# Designing a nanobody against a SirA family protein

Target, a SirA family protein from Actinomycetota: MTDNVLTVDCSGLSCPEPALAAKKALTSTKSGIVEVLVDSTTSRDNVLRAGKRACWAGEALERDEGGFRVVFRK

Starting nanobody, numbered sequentially along the chain: QVQLQESGGGLVQAGGSLRLSCAASGRTSSISNAGWFRQAPGKEREFVATIYLLTGRTYYTDSVKGRFTISRDNAKNTVYLQMNSLKPDDTAVYYCAAADLNLTPESFQRYADYWGQGTQVTVSS

In silico complex, binder last:
């Protein structure tokens, strides 16, 4: 069965909204892939930290259009 | 929890217009994203339009761009779909949906938290 990716778009949101959205998505998702789109390095780092606290392994990638895509797998 | 009620569907001739409404009730303060999806007989449900309720950013499927407009009234907890220049291909059951997260349109279709029961839109030639 193909796993679906849950993508949360936090573009245009400021602290603390991206980290809160990431936490909600990761705590409501049992396994698979969760992506969070953010505009700033601050939001990137806060989202990565939220994922670590939720026991999801995370990695941030720069987007071609600017900003970051933070990818979590479990 | 959250209930969504669609209204405004009906029968209209090609070239006509309809305005759909989706009223949310219950614990609506958690909703970040709302949208419209449609399903024609024998087809899969498809994304029509979505709106991020905090920022107002909108997305449309290509076939409705320039003809449909999604809008919001946060004070009334209501989202609208203005459908202009309707075509027979627009005939479908239209569903309102909402999510607690700002989901991309693809993710919204799979992960929406709340769905309405649908309203029929029929466009005759």
């Amino acid at each position: 069965m193909t796993d679906n990716v849950l993508t949360v778009d936090c573009s245009g949101l400021s602290c603390p909204e991206p980290a809160l959205a990431a936490k909600k998505a990761l705590t409501s998702t049992k396994s698979g892939i969760v992506e969070v789109l953010v505009d700033s390095t601050t939001s990137r780092d806060n989202v990565l930290r939220a994922g670590k606290r939720a026991c999801w392994a995370g990695e941030a990638l720069e987007r071609d259009e600017g900003g970051f895509r933070v990818v979590f797998r479990k | 929890q959250v209930q969504l009620q669609e209204s405004g569907g009906g029968l209209v001739q090609a070239g006509g217009s309809l305005r759909l409404s989706c009223a949310a009730s219950g614990r609506t303060s958690s909703i970040s994203n709302a949208g419209w999806f449609r399903q024609a007989p024998g087809k899969e449900r498809e994304f029509v339009a979505t709106i991020y309720l905090l920022t107002g950013r909108t997305y449309y499927t290509d076939s409705v761009k320039g003809r449909f407009t999604i809008s919001r009234d946060n004070a009334k907890n209501t989202v609208y779909l203005q459908m202009n220049s309707l075509k027979p291909d627009d005939t479908a059951v239209y569903y309102c949906a909402a999510a607690d997260l700002n989901l991309t349109p693809e993710s919204f279709q799979r992960y929406a938290d709340y769905w309405g029961q649908g309203t029929q839109v029929t466009v005759s030639s």

All structures and effects described here are computer predictions, not measurements.

## CDR3 and the target's helix and strand

Problem: What do the nanobody substitutions T55->N and L101->H do together?

Solution: Predicted affinity is about unchanged, so the starting design remains the current lead. In CDR3, L101 packs against target V8 and helix residues A21, K24 and A25. Histidine gives up V8 and A21 but hydrogen-bonds to target S28. In CDR2, N55 rests more fully on target L13, and binder S30, S32 and D100 gain hydrogen bonds to target K24. Polar gains may offset lost hydrophobic packing.

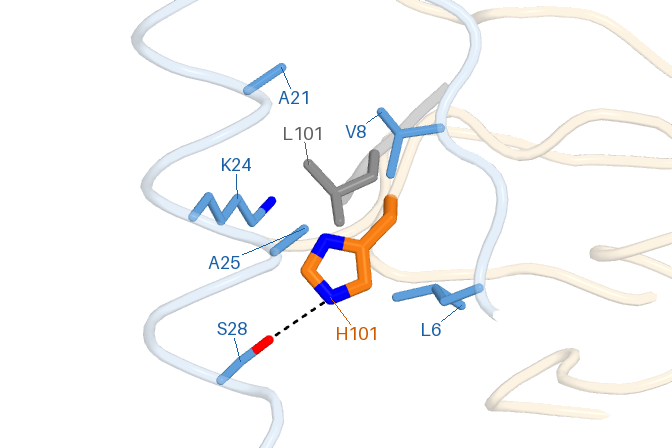
L101->H near target V8, A21, K24, A25 and S28, with the old side chain gray, the new one orange and target residues blue. Each close-up shows one of several predicted models, with close polar atoms joined by dashes; the description keeps to bonds found in a majority of the models.

Problem: How does CDR3 respond to D100->F, L103->Y and R110->N?

Solution: The variant is a poorer predicted binder and is dropped. In the current lead, D100 grazes target K24, L103 packs on target L6, and R110 hydrogen-bonds to target N4. The variant has no reliable pose, so crowding by the new rings is only a guess.

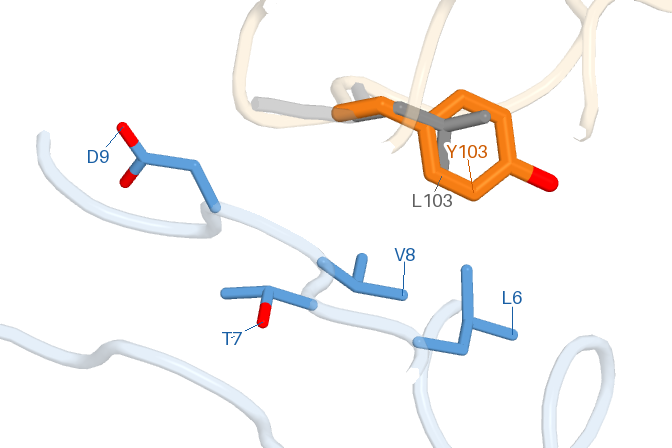
L103->Y beside target L6, T7, V8 and D9.

Problem: What follows from S107->R alone?

Solution: This substitution is expected to reduce affinity and is not kept. The small CDR3 serine hydrogen-bonds to the backbone of target V5 and T7. Arginine leaves the pose uncertain, probably because its long side chain fits poorly so near the strand.

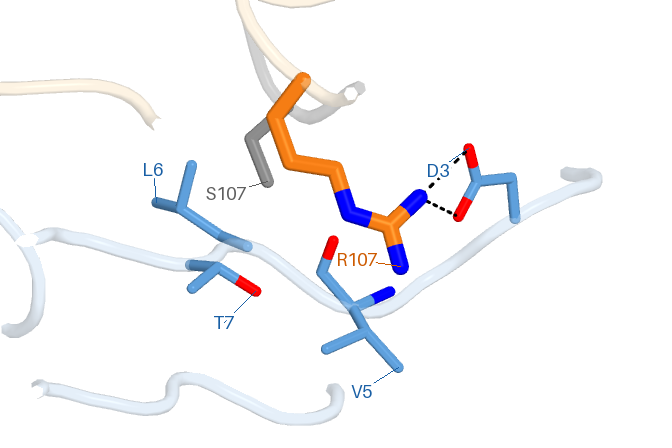
S107->R near target V5, L6 and T7.

Problem: What happens with T104->V in CDR3?

Solution: Valine gives a better predicted binder, which becomes the current lead. Both residues pack on target T7 and pair with it backbone to backbone, so the contacts do not explain the gain. Replacing a hydroxyl with a methyl may suit a partly buried spot while preserving the branched shape that strands favor.

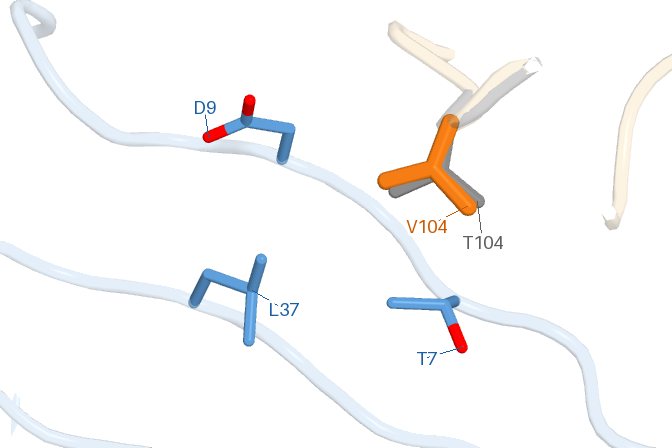
T104->V with target T7, D9 and L37.

## CDR2, CDR3 and the region around target D9

Problem: How does the nanobody fare with S30->H and Y52->D?

Solution: It is a much poorer predicted binder, with no dependable pose, and is set aside. S30 in CDR1 has no stable target contact, whereas Y52 in CDR2 packs on and hydrogen-bonds to target D9. Repulsion between two aspartates is a plausible cause, though this round cannot separate the substitutions.

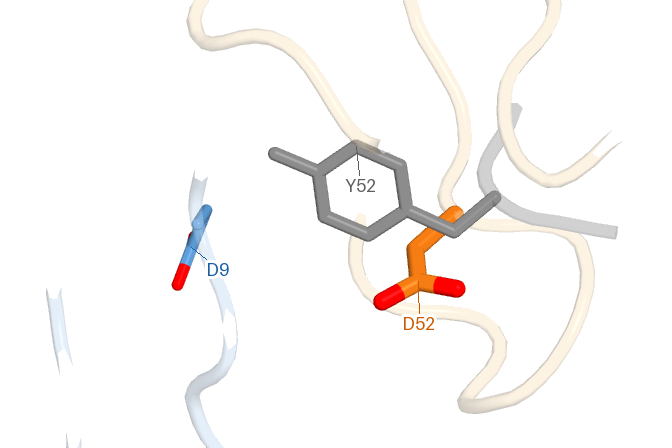
Y52->D beside target D9.

Problem: What is the effect of T55->I in CDR2?

Solution: Isoleucine is expected to enhance affinity and joins the current lead. Threonine makes no lasting contact here, while isoleucine brushes S11 and G12 in a target loop. A little extra nonpolar surface may help, although such light contact is thin evidence.

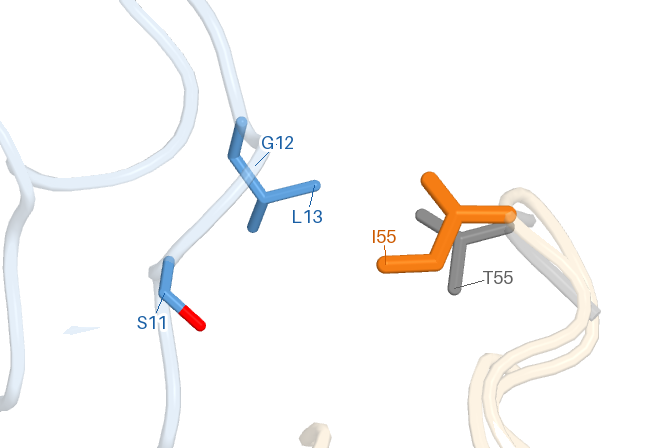
T55->I near target S11, G12 and L13.

Problem: What comes of combining Y52->H, V104->A and S107->M?

Solution: Expected affinity falls sharply, and the current lead stays. Binder Y52 bonds to target D9, V104 packs on target T7, and S107 bonds to the strand's backbone. Alanine offers less packing surface and methionine lacks serine's hydroxyl, but without a trustworthy pose the blame cannot be assigned.

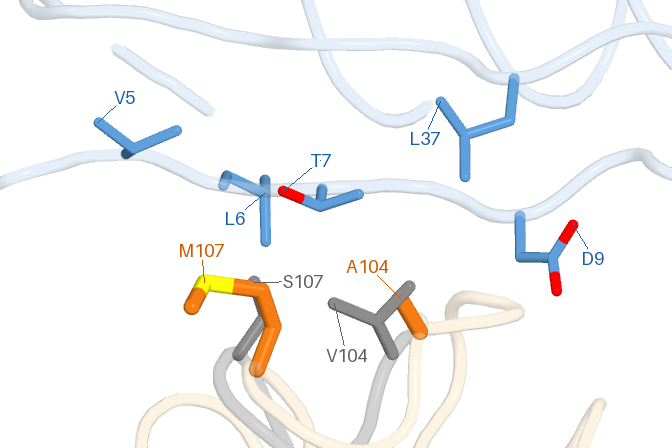
S107->M and V104->A along target V5, L6, T7 and D9.

Problem: How do D100->T, N102->S and L103->K affect CDR3?

Solution: Together they make a far poorer predicted binder and are discarded. In the current lead, D100 forms a salt bridge with target K24, N102 pairs with the backbone of target D9, and L103 packs on target V8. The new pose is unreliable. Losing the salt bridge or putting a charge against valine could each be costly.

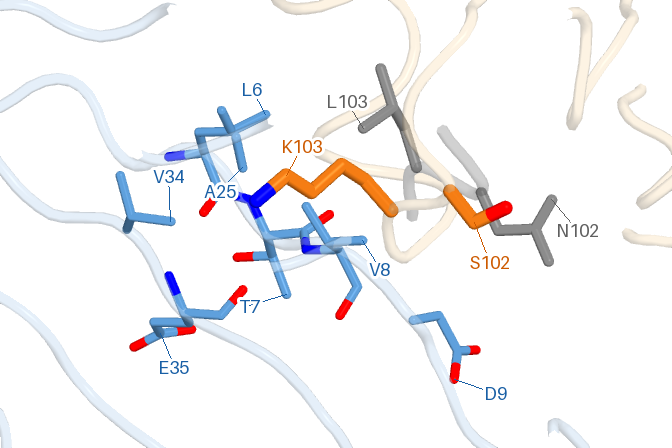
N102->S and L103->K near target L6, T7, V8 and D9, with the variant laid onto the earlier design's pose.

Problem: What do R57->V, S107->Y and Y111->L change?

Solution: A large reduction in affinity is expected, so none is retained. R57 in CDR2 forms a salt bridge with target D9 and a hydrogen bond with target S11, and valine can make neither. Tyrosine may crowd the strand at 107, while leucine replaces a ring that packs on target V5 and L6. No credible pose emerges to distinguish these effects.

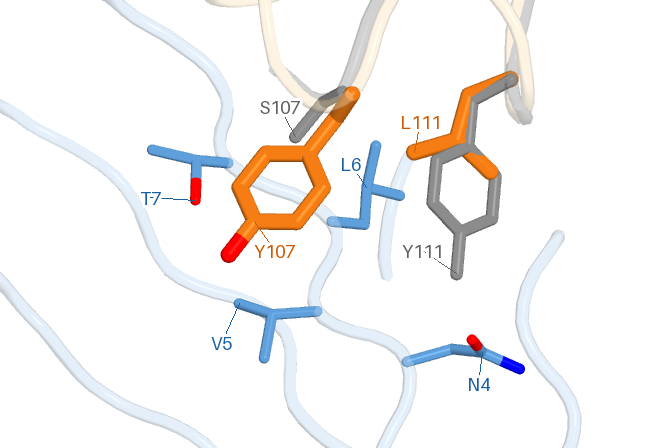
S107->Y and Y111->L near target N4, V5, L6 and T7, with the variant laid onto the earlier design's pose.

Problem: Where do Y52->Q, R57->Y and S107->T leave the design?

Solution: It becomes a much poorer predicted binder of uncertain pose, so the current lead stands. Both CDR2 side chains contacting target D9 change, and their positive charge disappears. Threonine keeps a hydroxyl at 107 but adds a methyl beside the strand. Any of these could contribute.

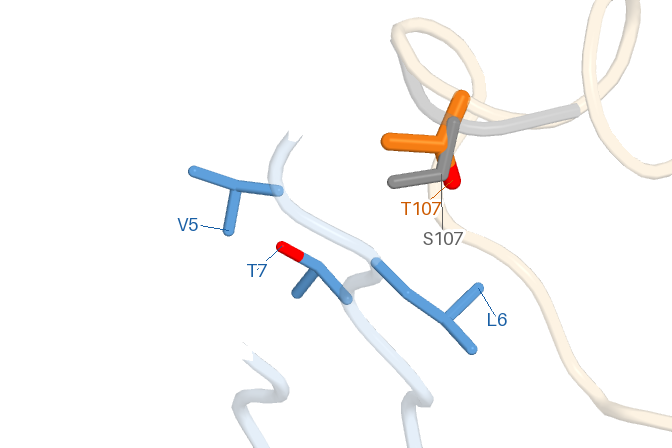
S107->T beside target V5, L6 and T7.

## CDR3 and its neighbors along the strand

Problem: What does A99->S do in CDR3?

Solution: Predicted affinity stays about level, and serine is not adopted. Neither residue steadily touches the target, which probably explains the indifference. Binder Y59 gains a hydrogen bond to target D9 and L103 gains packing on target L6, without evident benefit.

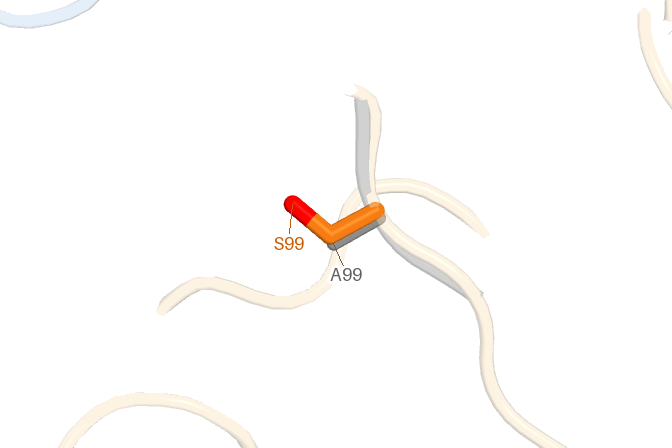
A99->S, with no target residue close enough to be drawn.

Problem: What results from N102->G?

Solution: Glycine is expected to reduce affinity greatly and is rejected, although its backbone still bonds to target D9. Nearby contacts shift: binder Y52 loses its hydrogen bond to D9 while Y59 gains one, and S107 stops packing on target L6. Asparagine may support a loop shape that flexible glycine holds less well.

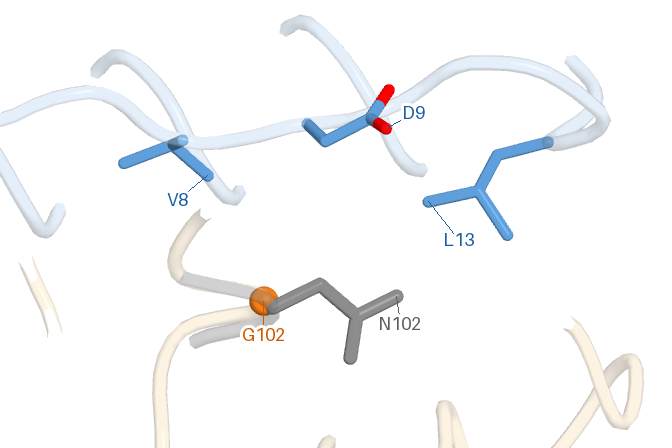
N102->G near target V8, D9 and L13.

Problem: How do R110->K and Y111->D play out in CDR3?

Solution: The pair yields a far poorer predicted binder and is left behind. Lysine trades arginine's contacts with target N4 for a hydrogen bond to the target's V5 backbone, a bond that binder S107 loses. Aspartate keeps tyrosine's packing on target L6 but not V5. A negative charge beside leucine may be unfavorable, but it is not tested alone.

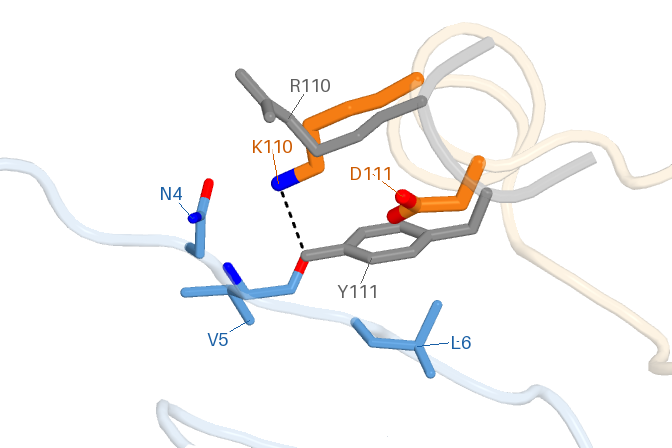
Y111->D and R110->K beside target N4, V5 and L6.

Problem: What is the effect of Y52->K, L101->D and N102->K?

Solution: Expected affinity drops steeply, no convincing pose appears, and the current lead is unchanged. Lysine at 52 could complement target D9, but aspartate puts a charge where L101 packs on target V8, A21 and A25. Lysine at 102 also alters a residue paired with the strand. Their separate effects are unresolved here.

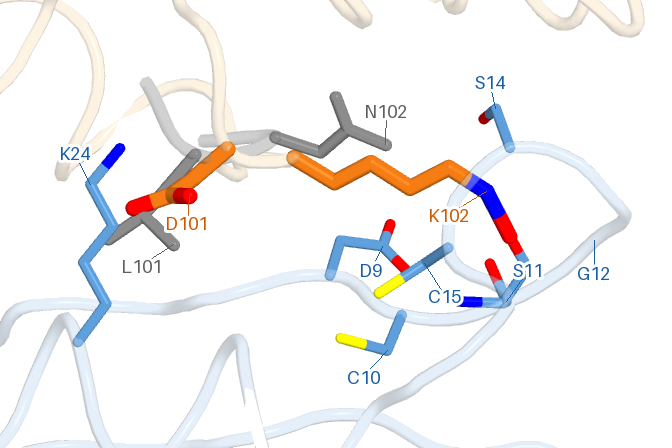
N102->K and L101->D near target D9, S11, G12 and K24.

Problem: What does V104->G do alone?

Solution: The result is a much poorer predicted binder, so valine stays. V104 packs on target T7 and bonds to its backbone, whereas glycine gives no reliable pose. Removing the side chain probably sacrifices both packing and strand-like stiffness.

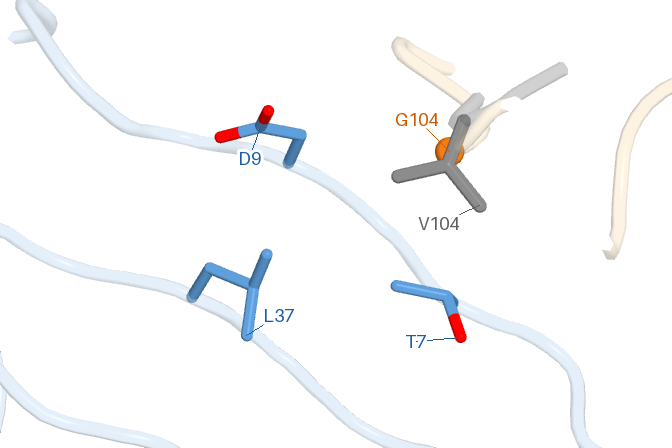
V104->G with target T7, D9 and L37.

Problem: And N102->K alone?

Solution: It is expected to reduce affinity severely and is not carried forward. The pose is uncertain, with the backbone pairing to target D9 no longer assured. Since glycine also fares badly, asparagine's particular size and polarity seem to matter. This substitution could by itself account for the earlier triple's decline.

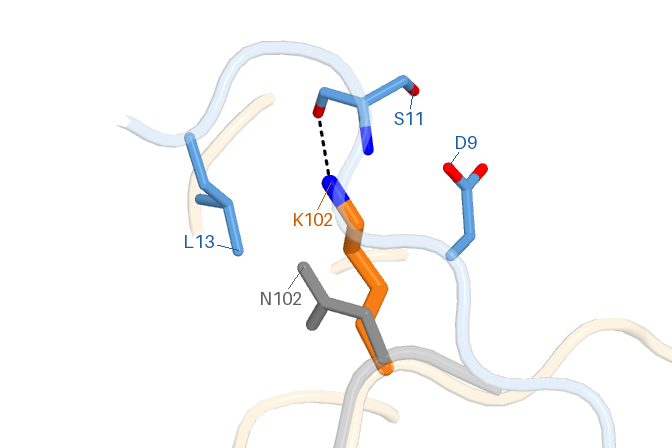
N102->K near target D9, S11 and L13.

## The edges of the interface

Problem: What happens when Y52->K accompanies R110->H and Y111->N?

Solution: This combination is a better predicted binder and becomes the current lead. K52 forms a salt bridge with target D9 as binder R57 loses its own, and hydrogen-bonds to target S11 and the backbone of D9 and S11. Binder L54 now packs on target E17, and I55 on target G12 and L13.

In CDR3, H110 lets go of target N4, and N111 packs on target L6 but not V5. L101 loses target V8, and S107 loses L6. Charge pairing at 52 is an appealing explanation for the gain, but no variant isolates it.

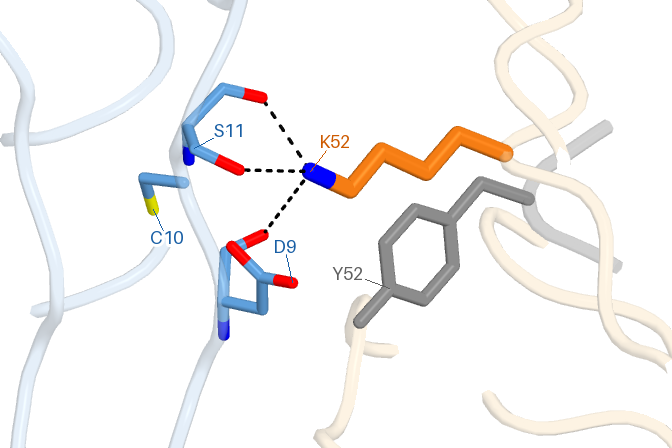
Y52->K with target D9, C10 and S11.

Problem: What do N33->Q and D100->L contribute?

Solution: They are expected to enhance affinity, and both are kept. Position 33 in CDR1 has no stable target contact either way. D100 only grazes target K24 in the current lead, while L100 hydrogen-bonds to it through its own backbone. K52 loses its bonds to the target backbone but keeps its salt bridge. A subtle repositioning of CDR3 may help, though neither substitution can claim the credit.

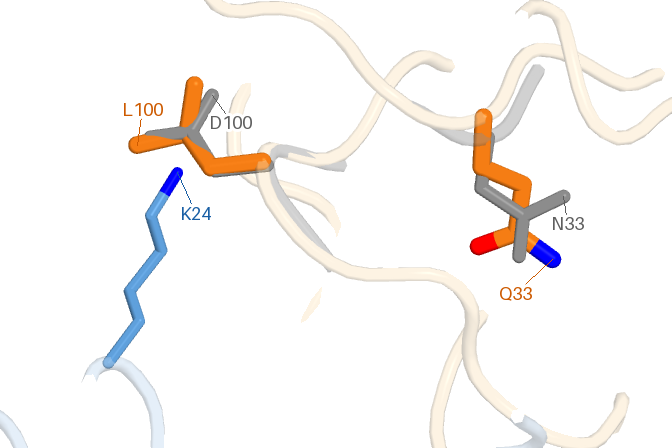
D100->L and N33->Q, with target K24.

## The whole interface

The best design carries N33->Q, Y52->K, T55->I, D100->L, T104->V, R110->H and Y111->N. It is a far better predicted binder than the start, and its interface is modelled with confidence.

Final nanobody: QVQLQESGGGLVQAGGSLRLSCAASGRTSSISQAGWFRQAPGKEREFVATIKLLIGRTYYTDSVKGRFTISRDNAKNTVYLQMNSLKPDDTAVYYCAAALLNLVPESFQHNADYWGQGTQVTVSS

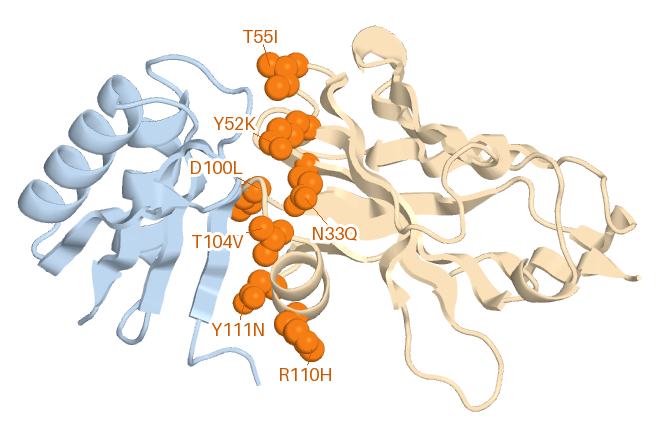
The final complex, with the target pale blue, the binder pale orange and side chains that differ from the start as orange spheres.

The predictions favor a CDR3 that lies along the target's strand, with N102 and V104 pairing to the backbone of target D9 and T7. They prefer asparagine at binder position 102, branched nonpolar valine at 104, and small serine at 107, bonded to the T7 backbone. Binder L103 covers target L6 and V8, N111 rests on L6, and L101 packs against the helix at A21, K24 and A25, where L100 adds a backbone hydrogen bond.

In CDR2, the favored design sets lysine at 52 against target D9, with nonpolar L54 on target E17 and I55 on target G12 and L13.

The predictions argue most directly against glycine at binder positions 102 or 104, lysine at 102 and arginine at 107. Acidic residues at 52, 101 or 111, and lysine or tyrosine at 103, also look unfavorable, though these appear only alongside other substitutions.